Here is our target, a HicB-like antitoxin protein from Sphingomonadaceae: MTHYIGVVHKDADSSYGIAFPDLPGCFSAGESLAELERNAIEALELFLDGEDVEAFPASDMTDIRAGLPEDDQGAMLMAVPFVRSGGRTVRVNFTVDAATLAAIDAAAKRRKLSRSAFLVSAAHNEMSGAH

And here is the antibody Fv we start from: VH: DVQLQESGPSLVKPSQTLSLTCSVTGDSIKIKILSWIRKFPGNRLEYMGFVFQNGLAYYNPSLKSRISITRDTSKNQYYLDLNSVTTEDTATYYCANSRLNYWGQGTLVTVSA VL: DIVLTQSPATLSVTPGNSVSLSCRASQSGVIYIHWYQQKSHESPRLLIKYNSILESGIPSRFSGSGSGTDFTLSINSVETEDFGMYFCQQTYLFLTTFGGGTKLEIK

Predicted starting complex, target first:
């Protein structure tokens, strides 16, 4: 699991913006920091879709801070997770009892995710230990 | 794949507002950010700004007082408004995605009395 | 703002020869240069992304290199279809800038 460091900007309309120095052109926005983080995760996935992720090394937070222009030295930094997937969708099959599948689908719908997106998100959380 | 197409008037008078539309067709879910770029007669390119799908926009500081970039999600359309134009705004205008690997065909706008 | 200076402004070449186009950034640091080709009556086409990564569908005779403030687009064995304008581009945070361009023309 890789974390890309985002530089957070808050404009006059109270919306948050985020840009990634290691991924120029990767941007996201949100009305709150929580929304910004979710949107930033999605932005990383879209930006790196179909790319060789090893071509995009992630700097640590100290190096990002040191490289910012003086006017941006006070900016909030956010570590946004990305799990390298190889960049293409592969069809997989698994077996699960019907009651568990119904619970999975209900949880996915509450989060406005497809079954596949929910399962991938849950697997990422388990791999990172985020519970 | 995704396709982008600019449309709007080809002639605008000085002091008026230049208004253009970018229509997105095909795999439009891949367009989360829409950018506007223009090319001047001398082949110089200028990045004008972009808008997020949620409507938040960022602009080139040189244009910030005159530019508005907006969108209509129900139509998969993005809009450029450039106020108080002069003959120096004569250019070919392009829309493009955030990575600048998908571009529209461009539309020439002439600002002339 | 980061200013990108391209040189030469015009480069004349006989097909079959190789050329290098220069892009210089006004500041050093972590800078990623992207290269575009624009032929007459066409939209810009991405050739090289992130200094040296070839865009899908672009011929391998195109390559990019460089670091710091000096970046180069190389075309090995120029073909007649390669003539046109070439631009470098960078984005830092929310600001995107283009170089002034190099015109590649037949000698």
């Amino acid at each position: 699991m890789t974390h890309y460091i985002g530089v957070v900007h808050k404009d006059a309309d109270s919306s948050y913006g985020i840009a990634f120095p290691d991924l120029p052109g990767c941007f996201s926005a949100g009305e709150s920091l929580a929304e910004l983080e979710r949107n930033a995760i999605e932005a990383l996935e879209l930006f790196l879709d179909g790319e060789d992720v090893e071509a995009f090394p992630a700097s640590d937070m100290t190096d990002i801070r040191a490289g910012l222009p003086e006017d941006d030295q006070g900016a909030m930094l956010m570590a946004v997770p990305f799990v390298r997937s190889g960049g293409r969708t592969v069809r997989v099959n698994f077996t699960v009892d019907a009651a568990t599948l119904a619970a999975i689908d209900a949880a996915a719908k509450r989060r406005k995710l497809s079954r596949s997106a929910f399962l991938v998100s849950a697997a990422h959380n388990e791999m990172s230990g985020a519970h | 794949d995704v396709q982008l197409q600019e449309s709007g008037p080809s002639l605008v008078k000085p002091s008026q507002t230049l208004s253009l539309t970018c229509s997105v067709t095909g795999d439009s879910i891949k367009i989360k950010i829409l950018s506007w770029i223009r090319k001047f007669p001398g082949n110089r390119l200028e990045y004008m700004g972009f808008v997020f799908q949620n409507g938040l926009a960022y602009y080139n500081p040189s244009l910030k007082s005159r530019i508005s970039i907006t969108r209509d999600t129900s139509k998969n359309q993005y809009y450029l408004d450039l106020n108080s134009v002069t003959t120096e705004d004569t250019a070919t205008y392009y829309c493009a995605n955030s990575r600048l690997n998908y571009w529209g065909q461009g539309t020439l706008v002439t600002v002339s009395a | 703002d980061i200013v990108l200076t391209q040189s030469p402004a015009t480069l004349s070449v006989t097909p079959g020869n190789s050329v290098s186009l220069s892009c210089r950034a006004s500041q050093s640091g972590v800078i990623y240069i992207h290269w575009y080709q624009q032929k007459s009556h066409e939209s810009p086409r991405l050739l090289i992304k992130y200094n040296s990564i070839l865009e899908s569908g672009i011929p391998s005779r195109f390559s990019g290199s460089g670091s710091g403030t000096d970046f180069t687009l190389s075309i090995n064995s120029v073909e007649t279809e390669d003539f046109g304008m070439y631009f470098c581009q960078q984005t830092y945070l929310f600001l995107t800038t283009f170089g002034g361009g190099t015109k590649l023309e037949i000698k």

Let's look at the site. Antibody residues carry H: or L: for the heavy or light chain, target residues have no prefix, and numbering is sequential along each chain. The target offers a largely hydrophobic strand surface around A19 and F27, a loop containing P24 and G25, and a helix bearing E42, L46 and F47.

All the structures and binding outcomes you will meet are computed, not measured. Each step is compared with the best design so far, which I call the parent.

We begin in CDR-H1 with H:K32N. The lysine forms a salt bridge with E42 and rests against L46. According to the prediction, the substitution makes the binder no better or worse at holding the target. The asparagine hydrogen-bonds to the backbone of F27, which may offset the lost contacts. We keep the lysine.

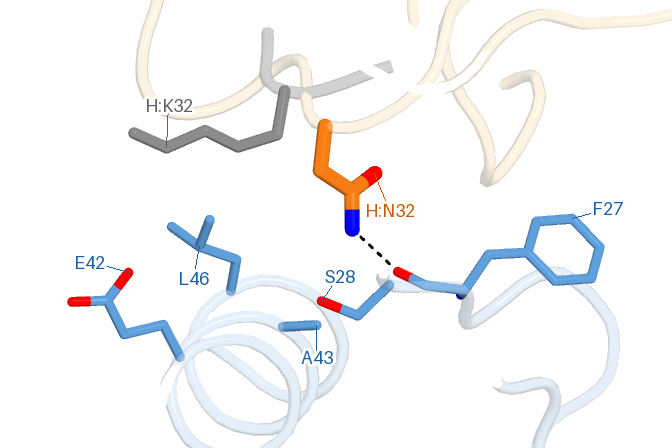
H:K32N near F27, E42 and L46, with the old side chain gray, the new one orange and target residues blue. These views use one predicted model apiece and draw its polar contacts as dashes; only those that persist from model to model count as bonds in the text.

Next comes H:Y58S in CDR-H2, where the tyrosine only grazes H9 and G17. In this model, binding appears about the same, and the parent stays. Serine makes no lasting contact, but in this parent there is probably little to lose.

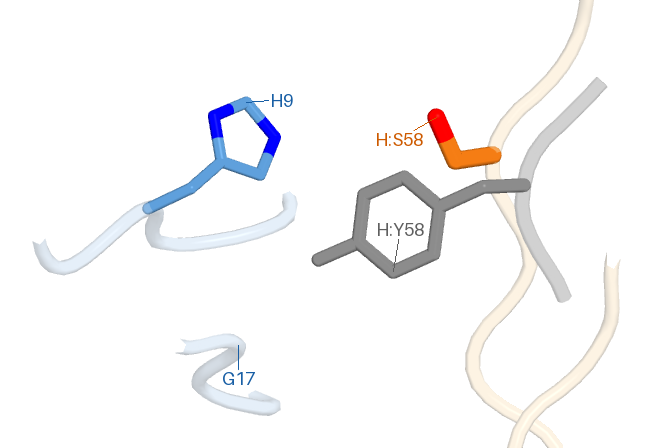
H:Y58S beside the target's H9 and G17.

Now take a pair, L:Y32N in CDR-L1 and L:Y92F in CDR-L3. The first tyrosine lies against D22 and P24, the second against P69. The computed verdict is that the pair is inconsequential, so neither is kept. The asparagine retains P24, the phenylalanine retains P69, and L:L93 picks up D72. Preserving the proline contacts may be enough here.

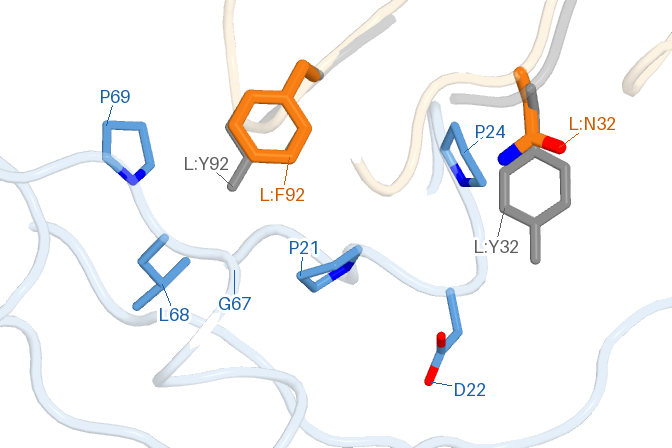
L:Y32N and L:Y92F with D22, P24 and P69.

L:F94N replaces a CDR-L3 ring that nestles among H9, G17, I18, A19 and F27. The prediction marks it as strongly affinity-reducing, and the phenylalanine stays. The variant cannot be placed reliably on the target, so we have no new contacts to read. A small polar amide is presumably a poor match for this broad, mostly nonpolar patch.

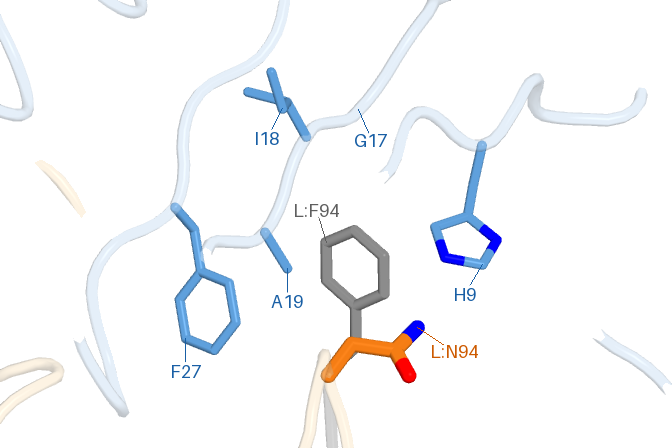
L:F94N among H9, G17, I18, A19 and F27.

In the same loop, L:T91I changes a threonine that touches P24 and F27. The model reports essentially unaltered binding. Isoleucine keeps P24 and trades F27 for G25, apparently an even exchange, so we continue with threonine.

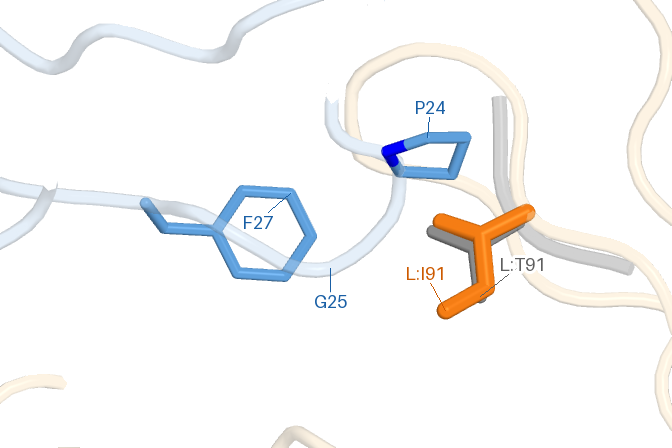
L:T91I next to P24, G25 and F27.

The next step combines L:Y92R and L:L93W. The tyrosine sits against P69, and the leucine against V7 and A19. According to the prediction, the pair makes the binder far worse at holding the target, and it is dropped. No dependable bound structure emerges. Arginine may bring charge to an unsuitable spot, or tryptophan may be too bulky, but we cannot separate their effects.

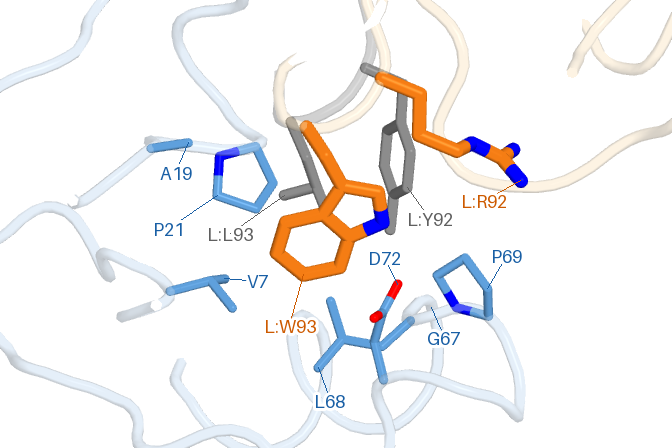
L:Y92R and L:L93W with V7, A19 and P69.

Over in CDR-H3, H:S98R replaces a serine that just brushes G25. In this model, the substitution appears to weaken binding, so the serine remains. The arginine presses against G25 and hydrogen-bonds to its backbone, while neighboring H:R99 loses its packing against F47. Perhaps fitting two long, positive side chains together costs more than the new bond returns.

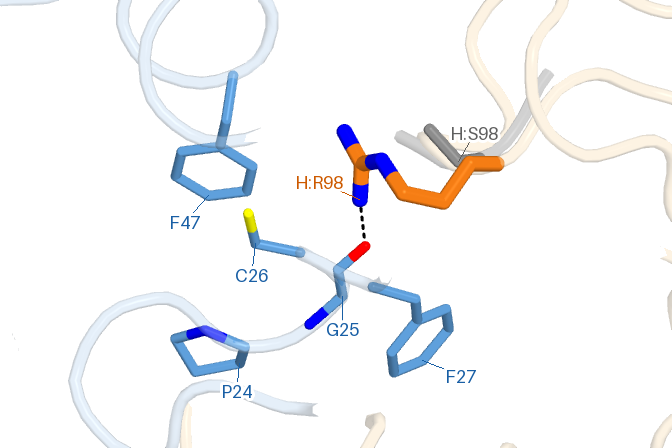
H:S98R near G25, F27 and F47.

Back in CDR-H1, H:I33Y changes an isoleucine that leans on F27. The computed verdict is beneficial, and this variant becomes the parent. Tyrosine keeps the F27 contact and adds a hydrogen bond to the backbone of G25. The likely advantage is that one side chain does two jobs, covering a nonpolar surface and reaching a polar group beside it. Elsewhere, H:N54 gains a hydrogen bond to E31, while H:R99 loses its F47 packing and its salt bridge with E51.

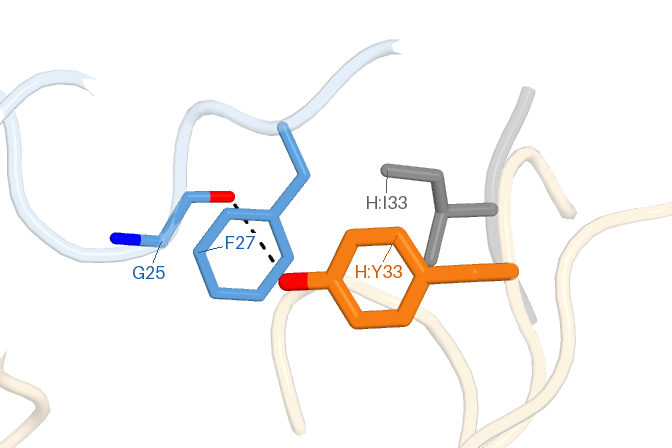
H:I33Y beside G25 and F27.

With L:F94I, we revisit the ring that spans H9, G17, I18, A19 and F27. The prediction labels this one sharply affinity-reducing, and the parent stands. Isoleucine reaches only F27. H:R99 recovers its F47 and E51 contacts, and H:N54 loses its bond to E31. Hydrophobicity alone seems insufficient, since a short, branched side chain cannot cover what the flat ring does.

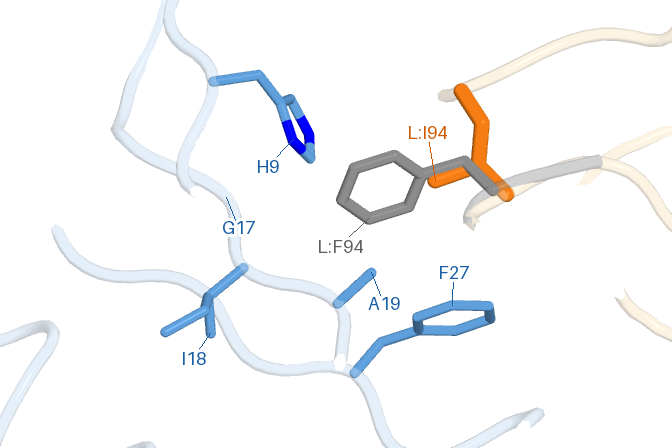
L:F94I with H9, G17, I18, A19 and F27.

Now consider L:G29K together with L:Y32L, both in CDR-L1. The glycine has no stable contact, and in this parent the tyrosine touches P24 and F56. The model reports improved binding, and both substitutions go forward. The lysine lies along G67 and hydrogen-bonds to its backbone, the leucine keeps P24, and H:R99 regains its salt bridge with E51. The added reach to G67 may help, though neither substitution can claim the gain alone.

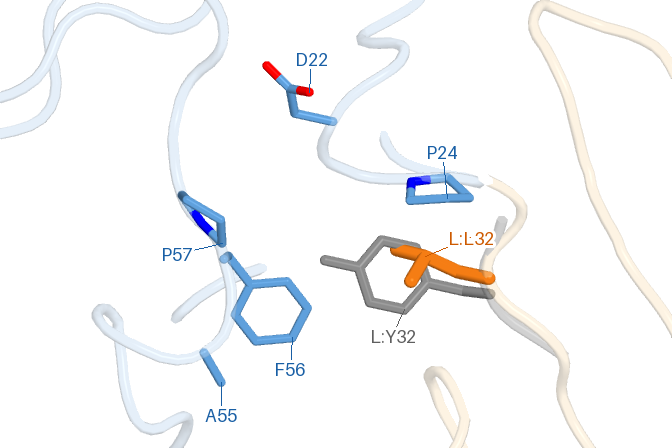
L:Y32L near D22, P24 and F56.

Staying in that loop, L:V30F replaces a valine with no consistent hold on the target. According to the prediction, it makes the binder better at holding on, so we have a new parent. The phenylalanine settles against P21, D63 and I64, and L:Y92 now touches P21 too. L:K29 loses its hydrogen bond to G67. The larger ring probably buries enough surface beyond valine's reach to outweigh that loss.

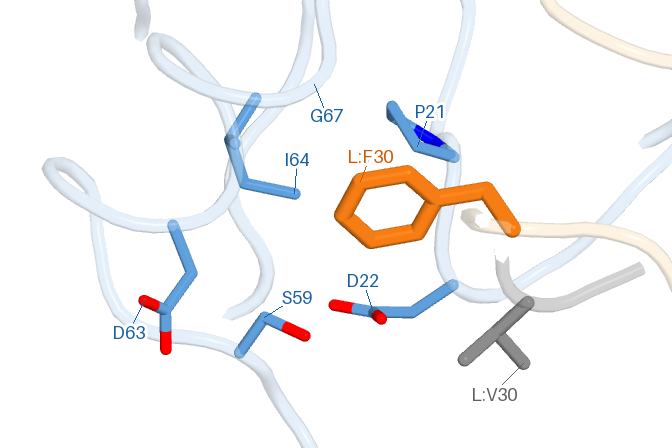
L:V30F among P21, D63, I64 and G67.

H:Y58H takes us back to CDR-H2, where the tyrosine now both rests on H9 and hydrogen-bonds to it. In this model, the substitution appears to leave binding far weaker, and we keep the tyrosine. Histidine makes no steady contact, although L:Y50 gains one with P24. Why was serine tolerated earlier? That parent hardly used this position, so its importance may have grown as the interface shifted.

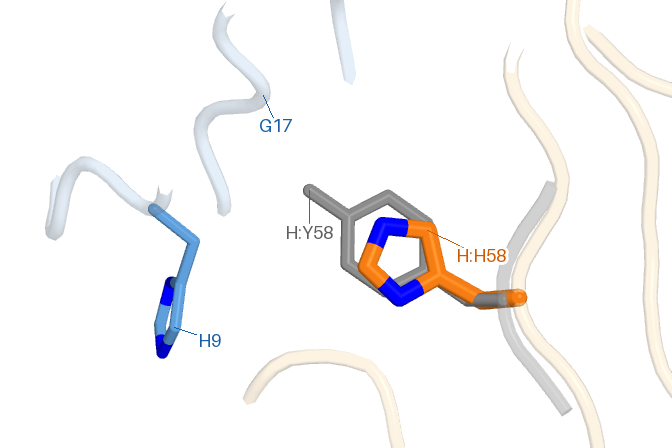
H:Y58H beside H9 and G17.

L:F94L puts leucine in place of the ring lying across H9, G17, I18, A19 and F27. The computed verdict is severely detrimental, and the parent is unchanged. Leucine holds H9, A19 and F27 but misses G17 and I18. H:Y58 also loses its hydrogen bond to H9, while L:T91 picks up P24. Taken with asparagine and isoleucine, this suggests that the patch needs the ring's full size and flat shape.

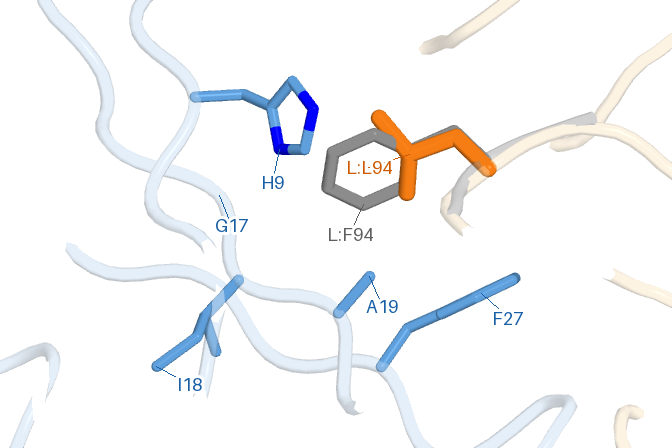
L:F94L surrounded by H9, G17, I18, A19 and F27.

In CDR-H2, H:F50L changes a phenylalanine that meets F27. The prediction classes it as affinity-reducing, so it is not kept. Leucine still touches F27, and H:R99 gains packing against F47, so the contacts alone do not explain the loss. Two aromatic rings may simply fit together better.

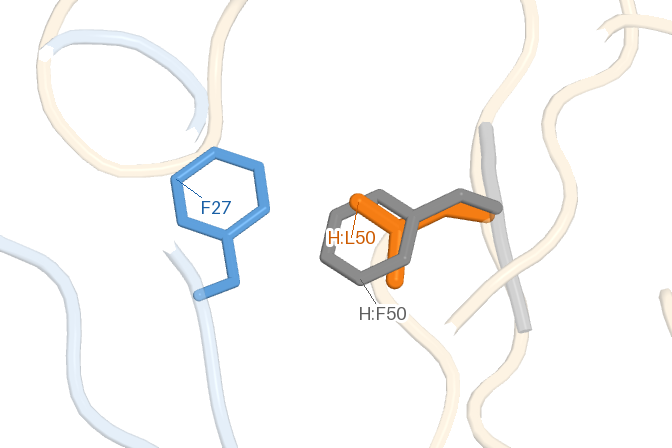
H:F50L next to F27.

The best design overall therefore carries H:I33Y, L:G29K, L:V30F and L:Y32L. It is predicted to bind far better than the starting antibody, and its interface is modelled with confidence.

Here is its sequence: VH: DVQLQESGPSLVKPSQTLSLTCSVTGDSIKIKYLSWIRKFPGNRLEYMGFVFQNGLAYYNPSLKSRISITRDTSKNQYYLDLNSVTTEDTATYYCANSRLNYWGQGTLVTVSA VL: DIVLTQSPATLSVTPGNSVSLSCRASQSKFILIHWYQQKSHESPRLLIKYNSILESGIPSRFSGSGSGTDFTLSINSVETEDFGMYFCQQTYLFLTTFGGGTKLEIK

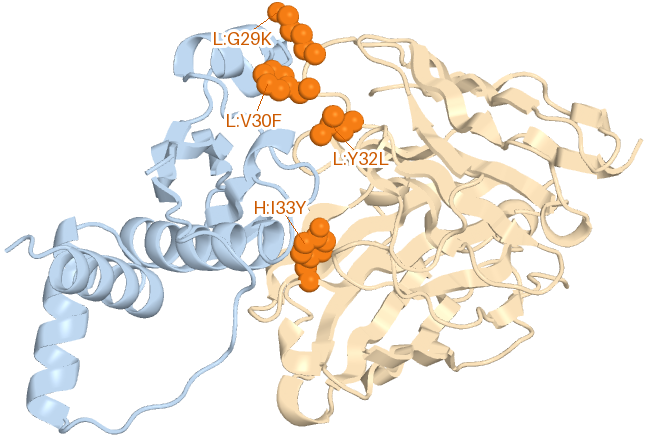
The whole final complex, with the target pale blue, the binder pale orange and the side chains that differ from the start as orange spheres.

So what does this target want from a binder? The predictions favor aromatic side chains gathered around F27 and the neighboring strands. They favor phenylalanine at L:94, spanning the patch from H9 to F27, and at H:50, with H:F52 alongside. Tyrosine suits places where a ring can also make a hydrogen bond: H:33 to the backbone of G25 and, in the final interface, H:58 to H9.

Around that core, they favor a phenylalanine at L:30 reaching P21 and I64, and the pairing of L:K29 with L:L32. Salt bridges join H:K32 to E42 and L:K49 to E51, although the first can be traded for a backbone hydrogen bond at little predicted cost.

The predictions argue against smaller polar or aliphatic residues at L:94, leucine at H:50, histidine at H:58, arginine at H:98, and arginine with tryptophan at L:92 and L:93. They favor keeping the central rings intact and adding contacts around them.